Q: The target is large ribosomal subunit protein uL6 from Syntrophomonas wolfei subsp. wolfei: MSRIGKKPISLPAGVEVSIKDNAISVKGPKGVLEWALPEGITVVQEGNELVVKRPSDIKQHRAMHGLSRALIANMVQGVSAGFEKKLELVGVGYRAQMQGKKLVISIGFSHPVEVEPPEGIEFEVPAVTRITVKGIDKQLVGNTAAHIRAIRKPEPYKGKGIKYENEVIRRKAGKAGGK

The starting nanobody, numbered sequentially along its chain, is: QVQLQESGGGLVAAGGSLRLSCAASGNFFRGYIMGWYRQAPGKERELVASIRIMGRTNYADSVKGRFTISRDNAKNTVYLAMASLKPEDTAVYYCAASGMLRPVGSYGSESYYAYWGQGTQVTVSS

Folding the sequences together gives this model.
Amino acid sequence: MSRIGKKPISLPAGVEVSIKDNAISVKGPKGVLEWALPEGITVVQEGNELVVKRPSDIKQHRAMHGLSRALIANMVQGVSAGFEKKLELVGVGYRAQMQGKKLVISIGFSHPVEVEPPEGIEFEVPAVTRITVKGIDKQLVGNTAAHIRAIRKPEPYKGKGIKYENEVIRRKAGKAGGK
Amino acid sequence: QVQLQESGGGLVAAGGSLRLSCAASGNFFRGYIMGWYRQAPGKERELVASIRIMGRTNYADSVKGRFTISRDNAKNTVYLAMASLKPEDTAVYYCAASGMLRPVGSYGSESYYAYWGQGTQVTVSS
Repeated sequence: MSRIGKKPISLPAGVEVSIKDNAISVKGPKGVLEWALPEGITVVQEGNELVVKRPSDIKQHRAMHGLSRALIANMVQGVSAGFEKKLELVGVGYRAQMQGKKLVISIGFSHPVEVEPPEGIEFEVPAVTRITVKGIDKQLVGNTAAHIRAIRKPEPYKGKGIKYENEVIRRKAGKAGGK
Repeated sequence: QVQLQESGGGLVAAGGSLRLSCAASGNFFRGYIMGWYRQAPGKERELVASIRIMGRTNYADSVKGRFTISRDNAKNTVYLAMASLKPEDTAVYYCAASGMLRPVGSYGSESYYAYWGQGTQVTVSS
């Protein structure tokens, strides 16, 4: 955290930064993010890089500095490349589809589950068993993906449910009569 | 971790004015996008106005030109100045705060706001 905080943040093409009144606005091809800097933390633009500075080397300032640098780096990446989280449906007959911008998931309930994208989130269904959650706000993307997974978490015996693409599901061995 | 408390509501004649205040407790008030919502009896809660970290404002069409949102980060307070009040402005008014890192331009959904006050009643008599 603190070592990462000293590292400059490179600005990709198409990303513009405005720093005013101890706040930062980062604009890129995918949108705009704003953040109020913590007390004592400053950001300066040096050429095509952002430098995050702290007021001293005390432990609290080092931690705040590292967190701030990480969040600003996420802002830059979010408005330029974006963030995404990929989900997979596991189970016979489980499928997802798009209905306009809305995600519609069939996972064995009596009715399909419809999910409206939160503001700033876009859903894609590249295959009937695959869902991609996209947006410029890393935390919102992560939280939205977690919400969708929670609709039907993978069960431990057959792994059926909604999982993250690279998630390893710990499965319980069954015995005659169960375990 | 912010607690919000509205004040300034009351009974006012049509054509009158009121100024609502929302005091925030907790840390880092200046880092939130702030909004005012209202809910009339039997209606869904609706956005009235919002104000961003860097000061840009947005208003519902029904209140444009009559209502003004502002913030005072030194006092941890957001305000709603309401002028030319109409009976249809009668509602419970709620102060709301977003999370700190949010996409700009997306304030209409209640899910955008993480923290809510208890509300203050505004009644506009005809």

A: Every structure and outcome here is a computed prediction, with no laboratory measurement behind it.

Q: Is R30K+L101I predicted to improve on the starting design, our reference?

A: No, it is a large step backward. In the reference, R30 in the binder's CDR1 loop hydrogen-bonds to the backbone of target N22 and L37, while L101 in CDR3 only grazes target W35. The edited binder cannot be placed reliably. Lysine keeps the charge but lacks arginine's forked tip, so it may fail to bridge those backbone sites, though either edit could be responsible.

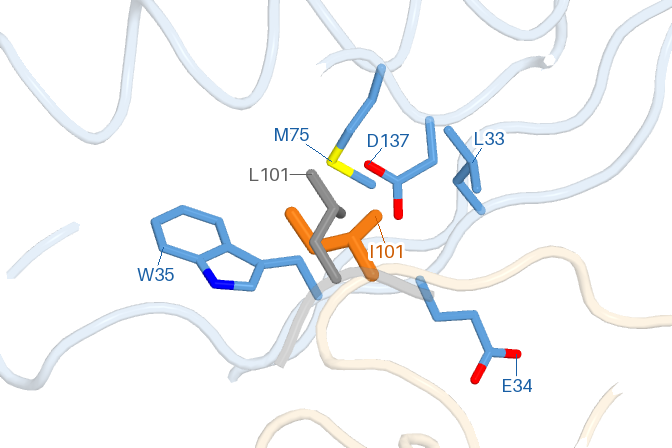
L101I near target L33, W35 and M75, with the old side chain gray, the new one orange and target residues blue. These views use one predicted model apiece and draw its polar contacts as dashes; a bond that most other predictions lack is treated as absent in the text.

Q: True or false: with R52N+R102Y, predicted binding falls below the reference.

A: True, far below. Binder R52 in CDR2 lightly touches target E34, and R102 in CDR3 brushes target E34, D137 and L140. Removing positive charges near acidic residues may be costly, but there is no dependable new arrangement to confirm that.

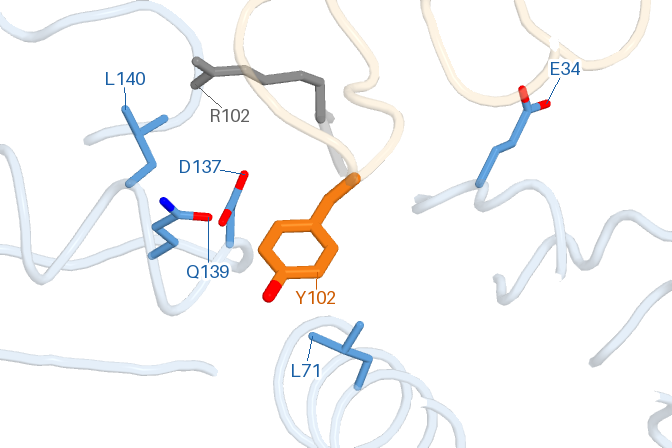
R102Y, overlaid on the reference pose, near target E34, D137 and L140.

Q: How is binding affected by P103N+A114D?

A: Positively, in the prediction, and this design becomes the reference. In CDR3, P103 only skims target L33 and D137, whereas N103 rests against target G31 and I136 and hydrogen-bonds to the backbone of V32. Asparagine offers hydrogen-bond donors that proline lacks, which plausibly suits an exposed strand. Binder position 114 has no lasting contact either way, though its contribution cannot be separated.

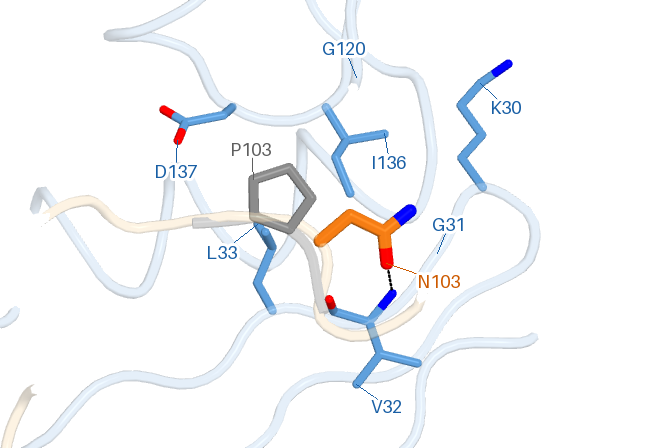
P103N beside target G31, V32 and I136.

Q: Could R30V+R102N weaken the interaction?

A: Yes, it is expected to weaken it greatly. Binder R30 bonds to the backbone of target N22 and L37 and lies against A36, while binder R102 is at the fringe of target V32, L33 and D137. The new contacts are uncertain, but valine's short, nonpolar side chain cannot supply those hydrogen bonds.

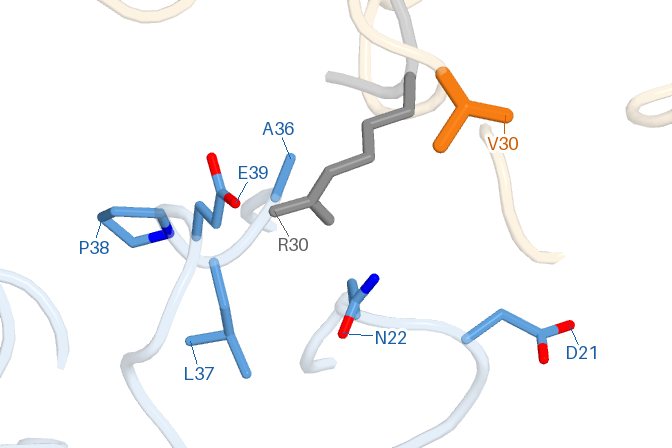
R30V near target N22, A36 and L37.

Q: Is M54V+N103Y a predicted improvement on the reference?

A: No, a major setback, with no trustworthy placement. In CDR2, M54 spreads over target S18, K20, A23, I24, S25 and E34, a surface valine is probably too short to cover. Tyrosine may also be too bulky to keep binder N103's bond to target V32.

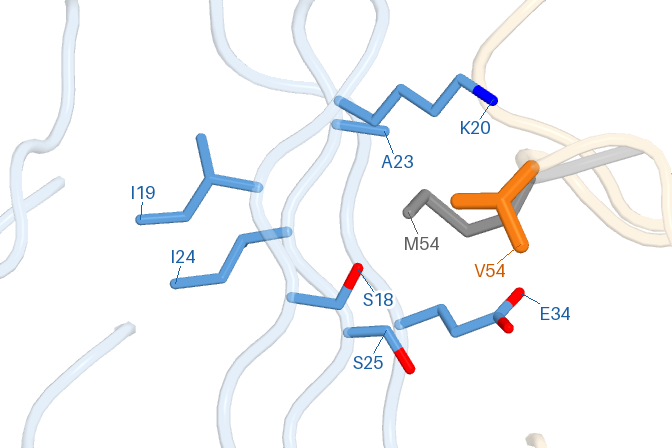
M54V near target K20, A23, S25 and E34.

Q: True or false: with Y107I, the binder is expected to hold the target less well.

A: False; it is predicted to bind better, so Y107I joins the reference. Neither tyrosine nor isoleucine at this CDR3 position touches the target consistently, and the contacts do not explain the gain.

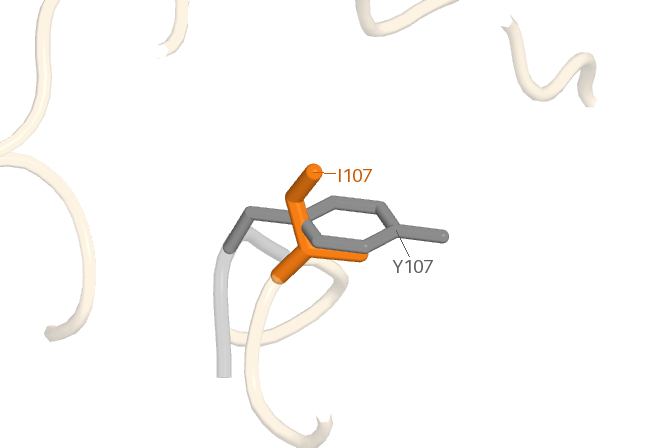
Y107I, with no target residue close enough to draw.

Q: What does R30K+N103W do to binding?

A: It lowers predicted binding sharply. Binder K30 only grazes target N22, A36 and L37, without arginine's hydrogen bonds. Binder W103 lies against target G31, E119, G120 and I136 but loses the bond to V32. Binder S109 gains contact with target E119, while S106 and S111 lose their hydrogen bonds to it. Extra packing apparently fails to replace these polar links.

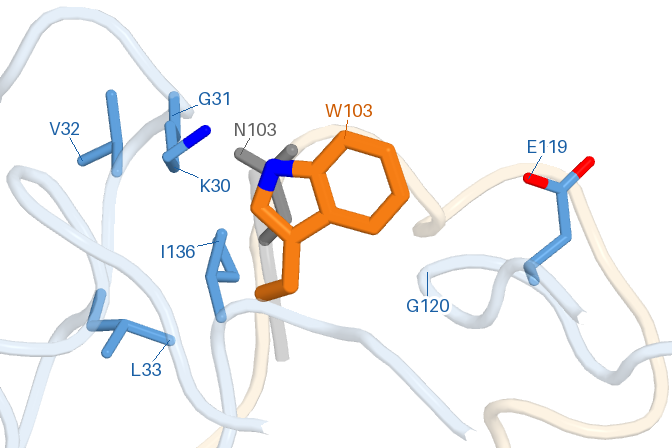
N103W beside target G31, V32, E119 and I136.

Q: Could M100K+V104L weaken the interaction?

A: Unlikely; it is predicted to strengthen it, and both CDR3 edits enter the reference. Binder position 100 has no steady contact before or after. L104, like V104, pairs backbone to backbone with target V32 and sits against V32 and E34. Nearby, binder N103 gains a hydrogen bond to the backbone of target K30. The loop may settle better along the strand, but neither edit can take sole credit.

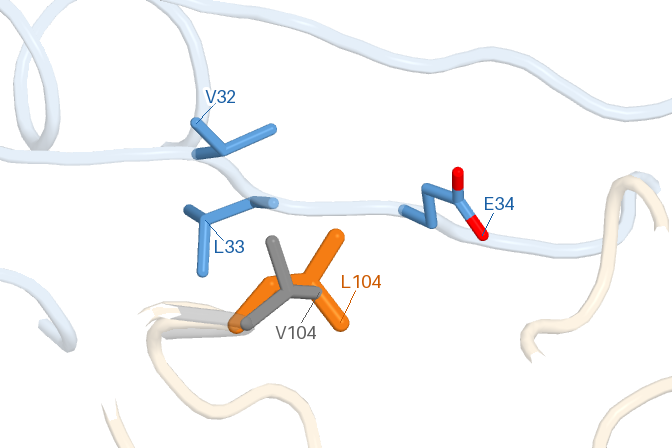
V104L beside target V32, L33 and E34.

Q: Does R52T+S106E improve predicted binding?

A: No, it is roughly equal, so the reference stays. Binder R52 by now forms a salt bridge with target E34, which T52 replaces with a hydrogen bond. In CDR3, S106 hydrogen-bonds to target E119; E106 still touches that residue but loses the bond and brings like charges together. That looks unfavorable, and the contacts leave the lack of a penalty unexplained.

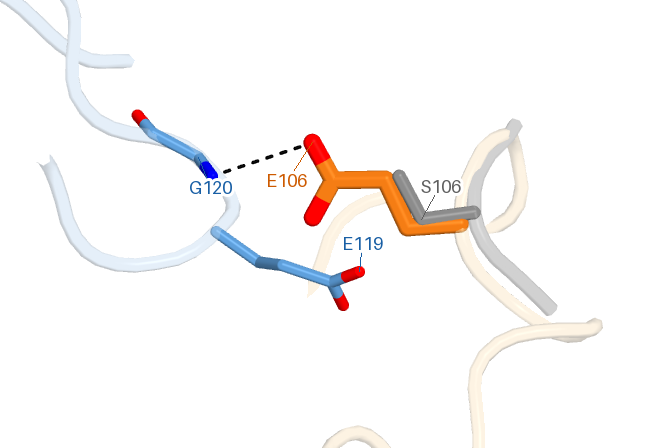
S106E near target E119 and G120.

Q: True or false: N103P+L104V is modelled to bind less well than the reference.

A: True, less well. Both edits restore starting residues. Binder V104 keeps leucine's contacts, while P103 still meets target I136 but loses the bonds to the backbone of K30 and V32. That suggests asparagine matters, although the edits are not separated.

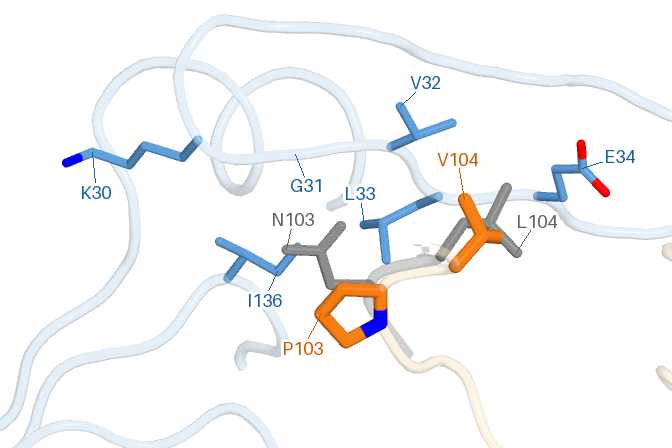
N103P+L104V beside target K30, V32, E34 and I136.

Q: How does binding respond to I53L+R102N?

A: Very negatively, by prediction. In CDR2, I53 nestles against target E34, W35 and A36, and its backbone hydrogen-bonds to E34. Binder R102 only brushes target V32 and L33. No reliable complex emerges after the edits. Leucine's different branching may fit poorly, or R102 may matter more than its light contacts imply.

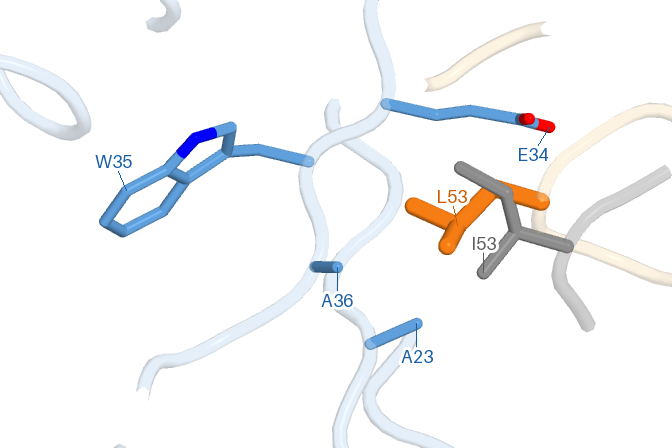
I53L near target E34, W35 and A36.

Q: Could F28I+R30Y loosen the binder's hold?

A: Yes, the predicted loss is large. In CDR1, F28 leans on target A36, whereas I28 finds no steady partner. Binder Y30 meets target W35 but gives up arginine's bonds to N22 and L37. The loop seems to lose its anchoring on this stretch.

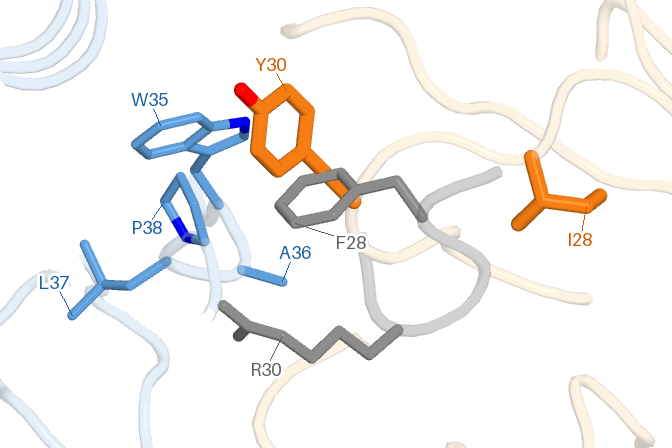
F28I+R30Y near target W35, A36 and L37, with the old binder overlaid on the new pose.

Q: Is R30Y+N103T expected to beat the reference?

A: No, it falls far behind, and its placement is uncertain. The edits replace both binder R30, which bonds to target N22 and L37, and binder N103, which bonds to target K30 and V32. Tyrosine and threonine can form hydrogen bonds, but probably lack the geometry for these backbone sites.

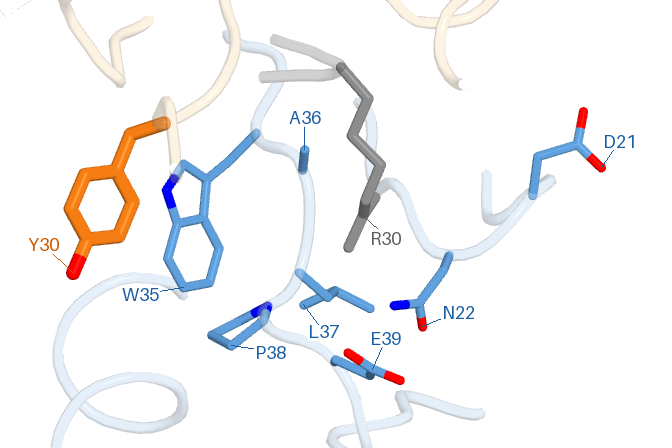
R30Y, overlaid on the reference pose, near target N22, W35 and L37.

Q: True or false: L101I alone reduces predicted binding.

A: False; it is predicted to bind about as well, and the reference is unchanged. Binder L101 now sits against target L33, L71 and M75. Isoleucine keeps this hydrophobic patch and adds target W35, while binder N103 loses its bond to target K30. This tolerance points to R30K as the likelier problem in R30K+L101I, though the surrounding sequence differs.

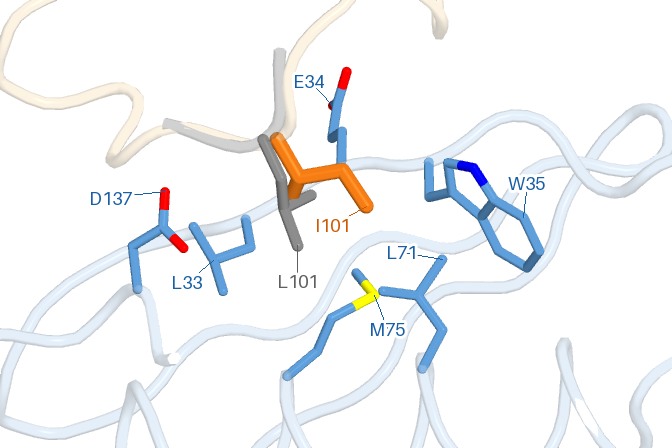
L101I beside target L33, W35, L71 and M75.

Q: How is binding affected by R52I+M54S?

A: Negatively, with a large predicted drop and no dependable arrangement. Isoleucine cannot form binder R52's salt bridge to target E34, and serine is probably too small to replace binder M54 across target S18 to K20, A23 to S25 and E34. Since the R52T design tolerates losing that bridge, the cause may be the missing methionine, the loss of any polar group at 52, or both.

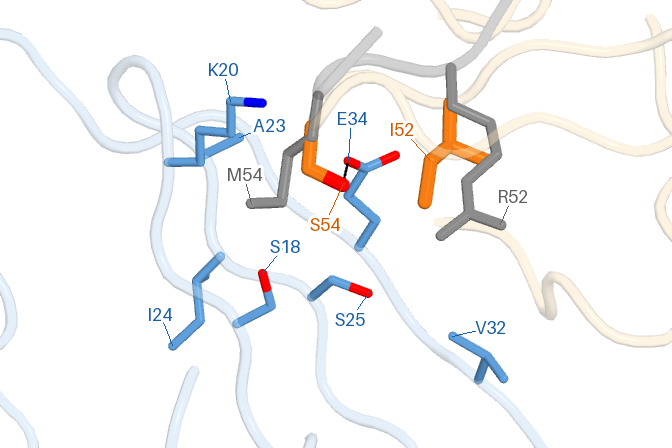
R52I+M54S near target K20, A23, S25 and E34.

Q: Could R102L+S106Y weaken the interaction?

A: Yes, severely, according to the prediction. Binder L102 settles against target D137, where arginine only skims V32 and L33. Binder Y106 touches target E119 without serine's hydrogen bond. Although binder R30 gains packing with target N22, I53 loses its packing with target E34, and N103 loses its bonds to target K30 and V32. The edits may shift CDR3 away from the strand.

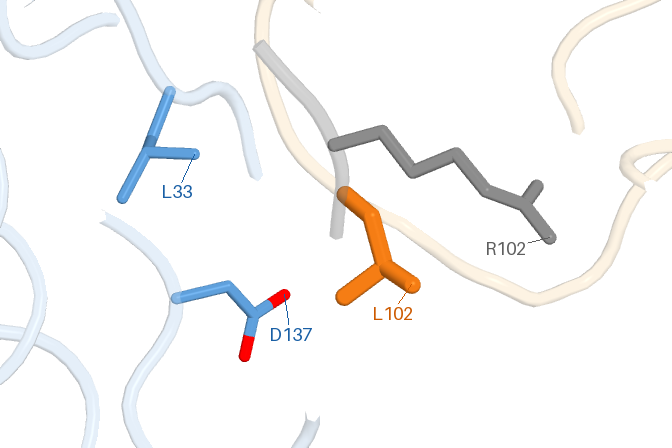
R102L near target L33 and D137.

Q: Which design is best overall?

A: The one carrying M100K+P103N+V104L+Y107I+A114D. It is predicted to bind far better than the start, with moderate confidence in its interface: QVQLQESGGGLVAAGGSLRLSCAASGNFFRGYIMGWYRQAPGKERELVASIRIMGRTNYADSVKGRFTISRDNAKNTVYLAMASLKPEDTAVYYCAASGKLRNLGSIGSESYYDYWGQGTQVTVSS

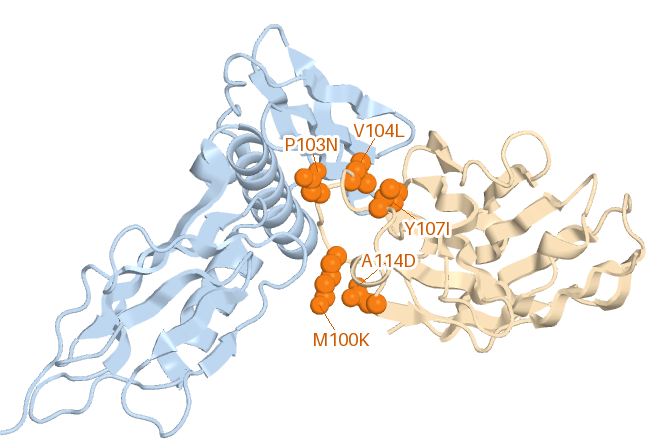
The final complex, with the target pale blue, the binder pale orange and side chains that differ from the start as orange spheres.

Q: What does this target want from a binder?

A: The predictions favor hydrogen bonds to its exposed backbone: arginine at binder position 30 for target N22 and L37, asparagine at 103 for target K30 and V32, and backbone pairing from 104 to target V32. Around these, they favor hydrophobic packing, with binder F28 and I53 near target A36, a long methionine at 54, and leucine or isoleucine at 101 against target L33, L71 and M75. Binder R52 gives target E34 a polar partner, as binder S106 and S111 do for target E119, with some latitude at 52 and 106. Isoleucine is preferred over tyrosine at 107 for no visible reason.

The predictions discourage replacing binder R30 or N103, shortening M54, or removing R102 despite its faint contacts. Each of those warnings rests on paired edits, so the blame on any single residue remains an inference.